User: How can a small protein grip a site that offers both an exposed strand edge, which needs hydrogen-bond partners, and an oily patch, which needs cover from water? The target is a GIY-YIG domain-containing protein from Candidatus Roizmanbacteria, possibly just one domain of it.

Target: MFYVYVLLSGDNRSYIGCCFDLKERFKLHQKGKVDATKSRLPVKLATYFAFSDKYTAFNFEKYLKSGSGRGFIKNII

Starting minibinder: QELELPSLKPKESKKGFRFRERRTKASLEEIVALMRFVARNFADEVYVVVPYYDEETGEDYYLGLKASRDENGEIVVEFASPEEFEELRKVIQ

This is the structural model for those sequences.
Amino acid sequence: MFYVYVLLSGDNRSYIGCCFDLKERFKLHQKGKVDATKSRLPVKLATYFAFSDKYTAFNFEKYLKSGSGRGFIKNII
Amino acid sequence: QELELPSLKPKESKKGFRFRERRTKASLEEIVALMRFVARNFADEVYVVVPYYDEETGEDYYLGLKASRDENGEIVVEFASPEEFEELRKVIQ
Repeated sequence: MFYVYVLLSGDNRSYIGCCFDLKERFKLHQKGKVDATKSRLPVKLATYFAFSDKYTAFNFEKYLKSGSGRGFIKNII
Repeated sequence: QELELPSLKPKESKKGFRFRERRTKASLEEIVALMRFVARNFADEVYVVVPYYDEETGEDYYLGLKASRDENGEIVVEFASPEEFEELRKVIQ
């Protein structure tokens, strides 16, 4: 499975990422091992999407990082 | 054939907690539409995990959904296994 996930930091900003091992990737975020989020800890996992196809997951991540995708995510979170 | 999008007043959004809880239903319908779009265009299955607030228990938990195709090739959206999401919810909350 390929995951597109959304983290929420304490400043209410979101972070969107893609990975194949969500549990391990989320542990890295929590441990401050990911540069993009280490200054915004603590983070929590707000939601995620799982795809069987890597290409689909990348396209969906790209959509979520767009203006339309960010608006969609705010309605979920 | 669904209408039940939340009719939300802009300034009343400051009633916050109740507003967030009610839009879970509307957000679910939007997720289903997105899942159908993804499944239709890529012919693959998709799972989504969303935050859900149970008003009766006062608990937050994750609700799992999947989209796939049935024997006729039509897209079906259904709840995913509770065991899978229960285990994951314990880890990430």

Expert: The binder's first strand pairs with the target's, V49 against target Y48 and Y47 against target A50. Its first helix lays I31, L34, V38 and F42 on target I76, F72, F51 and N59, respectively, while L88 and I92 in its second helix meet target Y48 and L45. All structures and binding changes here come from computation, not experiment.

User: What does F42L/I92S do to the binder?

Expert: This mutant is a poorer predicted binder than the start, which remains the incumbent, the best design so far. F42 lay against target N59 and I92 against target L45, but the mutant has no reliable placement. Both swaps remove nonpolar surface, a plausible cost that cannot be assigned to either alone.

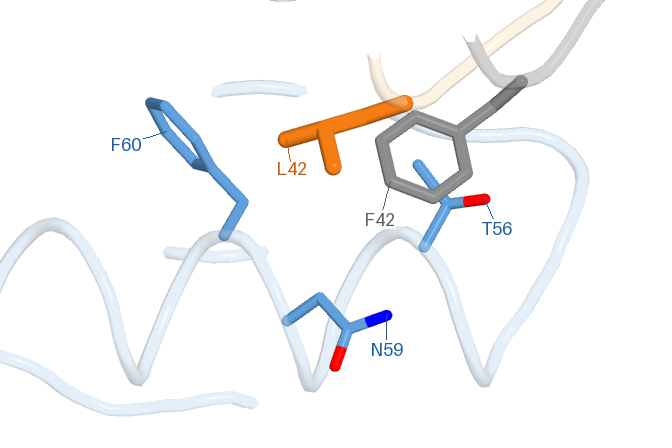
F42L beside target T56, N59 and F60, with the old side chain gray, the new one orange and target residues blue. The close-ups each come from a single predicted structure, whose polar contacts are dashed; only those that persist from model to model count as bonds in the text.

User: And R20I/E45K/F85L/L88V?

Expert: Predicted binding is about the same, so the incumbent stays. Binder position 88 still rests on target Y48 as valine. The others are peripheral: position 20 loses a faint touch on target I77, 45 still grazes target F51, and 85 makes no lasting contact either way.

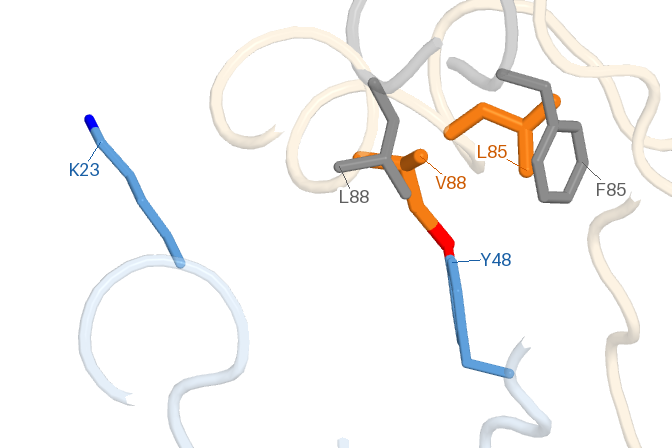
L88V and F85L with target K23 and Y48.

User: How does R23N/L34D/V38F/E45H fare?

Expert: It is predicted to destabilize the complex severely and is dropped. No dependable pose emerges. Binder R23 and E45 only brushed the target, whereas L34 sat on target F72 and V38 on target F51. Burying aspartate's charge among aromatic rings, or crowding them with phenylalanine, could each explain the result.

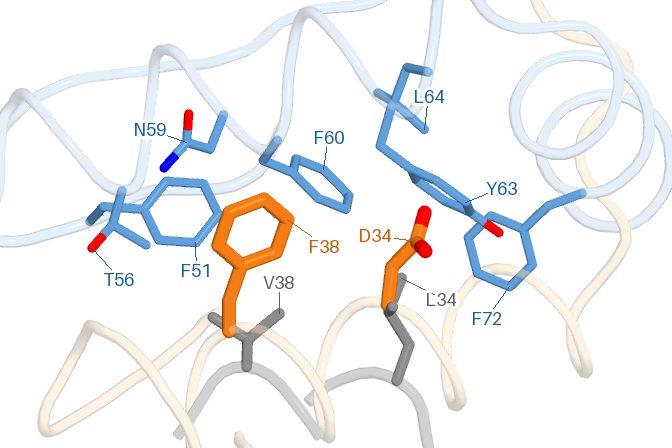
V38F and L34D, laid onto the earlier design's pose, with target F51, N59, F60, Y63 and F72.

User: What about I31S/P51I?

Expert: Predicted binding is much stronger, and this becomes the incumbent. Binder P51 only skimmed target A46 and T47; isoleucine packs against target L45 and A46 and forms a backbone hydrogen bond with A46. Proline lacks a backbone NH, so replacing it plausibly extends the strand pairing, although the swaps are not separated. S31 gives up the contact with target I76. The pose also shifts, bringing binder M35 onto target F49, Y53 onto target K44, and V91 into a backbone hydrogen bond with target K23.

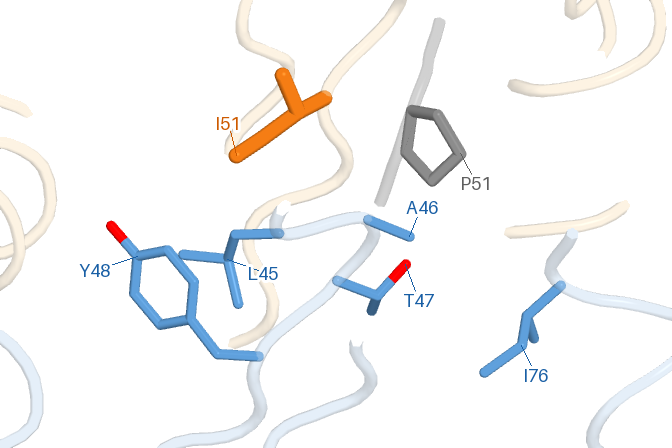
P51I with target L45, A46, T47, Y48 and I76.

User: What happens with M35E/V46T/Y53F/V91I?

Expert: The mutant is a far poorer predicted binder and is set aside, with no convincing docked arrangement. Binder M35 and V46 covered target F49, with V46 also on F51, so polar replacements probably suit them badly. Y53, beside target K44, loses its hydroxyl, and V91 grows where it already met target Y3, L22 and Y48. Any of these might contribute.

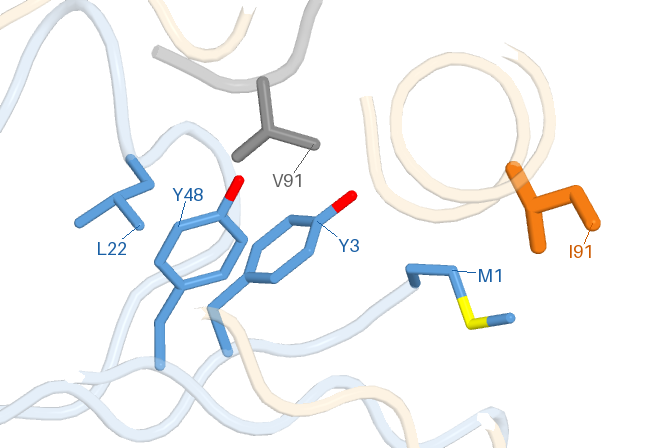
V91I, laid onto the earlier design's pose, with target M1, Y3, L22 and Y48.

User: And V91A alone?

Expert: This swap is predicted to be advantageous and joins the incumbent. Alanine keeps the packing on target Y3 and the backbone bond with target K23, while letting go of L22 and Y48. Lost contacts do not explain a gain, but a smaller, helix-friendly residue may let the binder's second helix settle more comfortably.

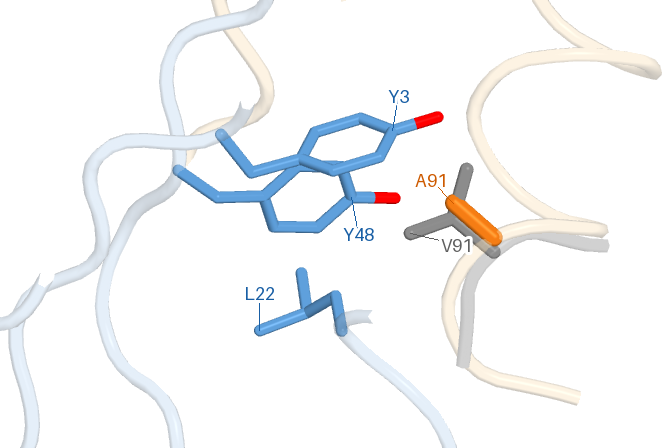
V91A with target Y3, L22 and Y48.

User: What does L88Y do?

Expert: Predicted binding is much weaker, so leucine stays. The backbone of binder L88 was hydrogen-bonded to target Y48, and with tyrosine the complex cannot be modelled with confidence. Since valine was accommodated here earlier, the likely trouble is the bulk of the ring.

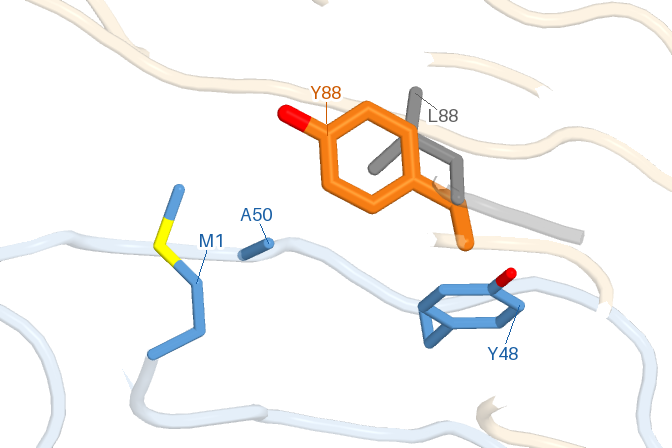
L88Y with target M1, Y48 and A50.

User: How about E30A/V38I/F42M/R89F?

Expert: These swaps are predicted to stabilize the complex, and all are carried forward. Binder A30 packs on target N75, which glutamate hardly reached. I38 adds target F49 to valine's contacts with F51 and F60. M42 keeps target N59 and F60 but releases Y63, and position 89 still only grazes target Y48.

Elsewhere, binder L34 reaches target F60, S27 meets target I76, and R23 hydrogen-bonds to the backbone of target I77. The first helix seems better seated, though no single swap can take the credit.

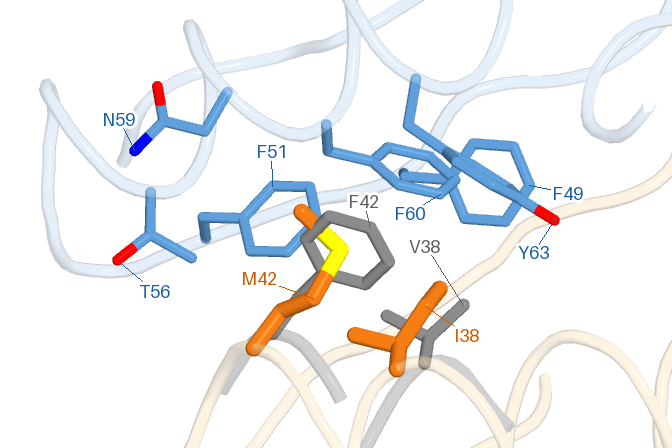
F42M and V38I with target F49, F51, N59, F60 and Y63.

User: What is the outcome for L34F/A91L?

Expert: The pair is predicted to be highly damaging and is not kept. Binder L34 nestled among target F49, F60, F72 and I76, while A91 sat against target Y3 and bonded to the K23 backbone. The mutant finds no trustworthy pose, perhaps because one or both larger side chains overfill their spaces.

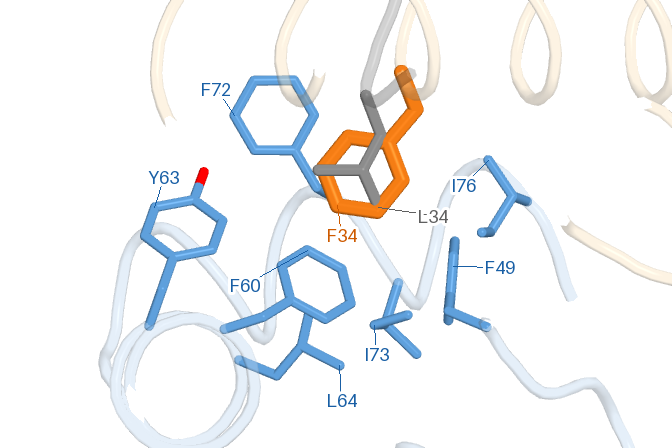
L34F with target F49, F60, Y63, L64, F72 and I76.

User: And V50A?

Expert: This is a much poorer predicted binder, so valine remains. Binder V50 packed on target I76, whereas alanine merely brushes target A46 and T47. Binder A91 gains target Y48, but M35 loses target F49, I51 its packing on A46, and I92 its hold on L45. Removing the branched side chain may leave a gap and loosen the surrounding fit.

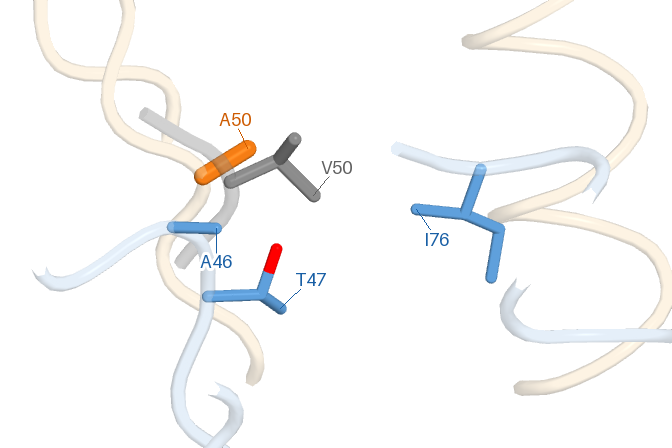
V50A with target A46, T47 and I76.

User: What about F37Y?

Expert: It is predicted to be tolerated, without displacing the incumbent. Either ring lies against target Y63, and the added hydroxyl finds no evident partner on the target.

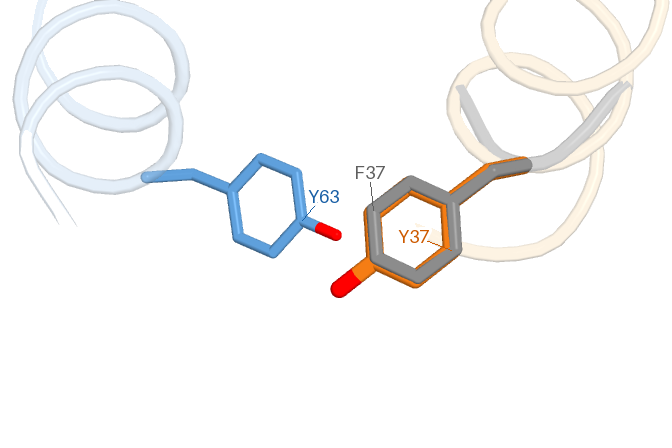
F37Y with target Y63.

User: How does V50T/Y61L compare?

Expert: Predicted binding hardly changes, and the incumbent stands. Binder T50 trades target I76 for packing and a hydrogen bond with target T47, while position 61 has no stable contact before or after. The M35 and I51 packing lost with V50A disappears here too, so those losses alone cannot explain alanine's result. Threonine's valine-like shape, preference for strands and new bond may make the difference.

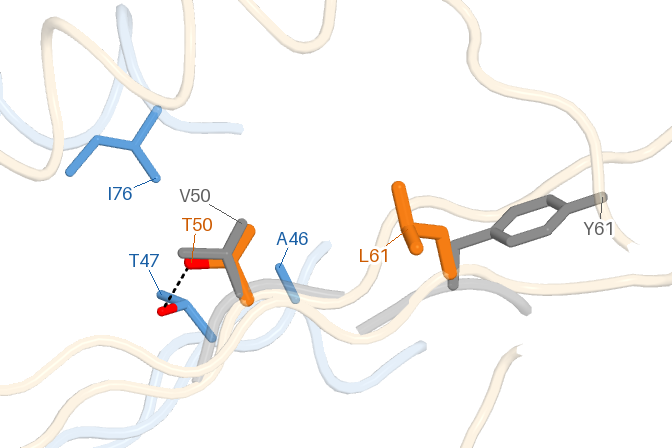
V50T and Y61L with target A46, T47 and I76.

User: And S31L/V48A?

Expert: The mutant is an equally good predicted binder, roughly speaking, and is not adopted. Binder L31 packs on target F49 and I76, where serine barely reached I76, and position 48 still touches F49 as alanine. Binder A91 gains target Y48, but M35 loses F49 and V50 loses I76. The gains and losses may simply cancel.

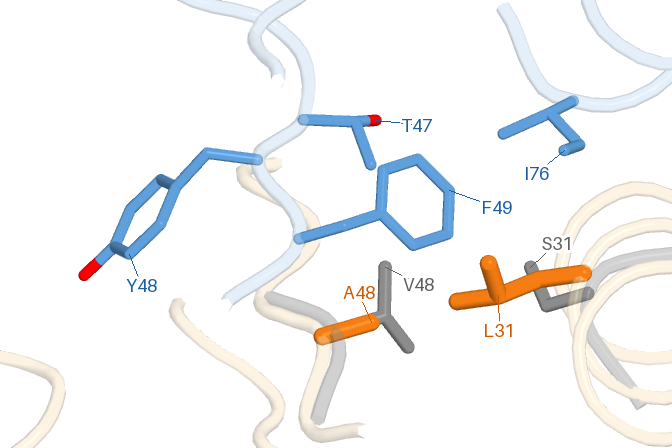
V48A and S31L with target T47, Y48, F49 and I76.

User: What does S27D/I38V/Y53W/L88M do?

Expert: It is predicted to destabilize the complex greatly, leaving the incumbent in place. Binder S27 packed on target I76 and hydrogen-bonded to its backbone; aspartate, a poor partner for a carbonyl, only skims the area. V38 loses target F49. W53 abandons tyrosine's packing on target K44 and L45 and its bond to the L45 backbone.

Binder R23 also loses target I77, M35 loses F49, and M42 exchanges N59 for Y63. New packing by binder M88 on target Y48 and A50, F19 on L8, and L34 on L64 apparently cannot compensate.

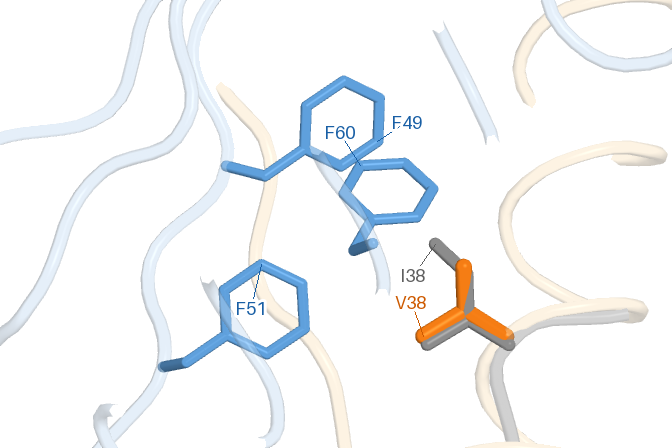
I38V with target F49, F51 and F60.

User: What about A30V/F37L/I38L/V48L?

Expert: Predicted binding is far weaker, and the swaps are discarded. Binder V30 adds target F72 and I76 to N75, L37 moves from target Y63 to F72, and L38 and L48 keep their predecessors' partners. Meanwhile, binder L34 loses target I76, V46 loses F49, and Y47 loses M1. The contacts do not clearly account for so large a drop, though altered shapes may disturb the fit.

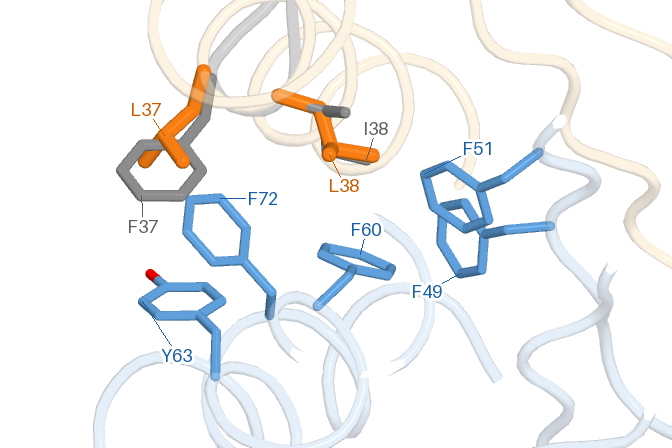
I38L and F37L with target F49, F51, F60, Y63 and F72.

User: And A30W/M42N?

Expert: This pair is predicted to be very damaging and is left out. Binder W30 leaves target N75 for T47, F49, F72 and I76, while N42 loses methionine's contacts with target N59 and F60. Binder A91 gains target Y48, but R23 loses I77, L34 loses I76, and M35 loses F49. Tryptophan may displace its neighbors, and short, polar asparagine may leave F60 poorly covered.

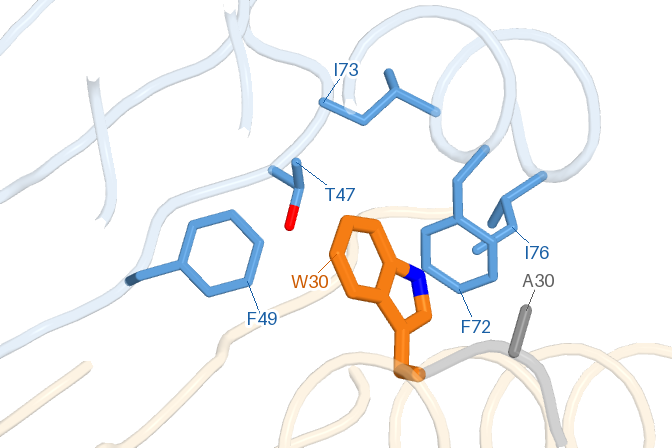
A30W, with the old binder laid onto the new pose, and target T47, F49, F72, I73 and I76.

User: Which design is best overall?

Expert: The incumbent, carrying E30A/I31S/V38I/F42M/P51I/R89F/V91A, is a far better predicted binder than the start, with a confidently modelled interface.

Final sequence: QELELPSLKPKESKKGFRFRERRTKASLEASVALMRFIARNMADEVYVVVIYYDEETGEDYYLGLKASRDENGEIVVEFASPEEFEELFKAIQ

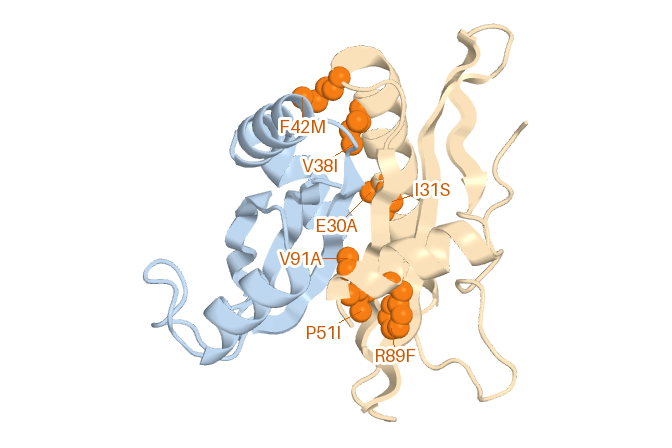
The whole final complex, with the target pale blue, the binder pale orange and side chains that differ from the start as orange spheres.

User: So what does this target want from a binder?

Expert: The predictions favor an extended strand pairing, with binder Y47, V49 and I51 bonded to the backbone of target A50, Y48 and A46. They favor a branched valine or threonine over alanine at binder position 50, and Y53 against target K44 and L45.

Target F49, F51, F60, F72 and I76 appear to want closely fitted nonpolar side chains, supplied by binder L34, I38, M42 and V46. At the rim, either phenylalanine or tyrosine at binder position 37 suits target Y63, while R23 and S27 donate hydrogen bonds to the target's terminal backbone. Small A30 and A91 fit beside target N75 and Y3, and a modest aliphatic residue at 88 suits target Y48.

The clearest things to avoid are alanine at binder position 50 and tyrosine at 88. Combined swaps also suggest caution over proline at 51, polar groups on the aromatic patch, and extra bulk at 30, 34 or 91.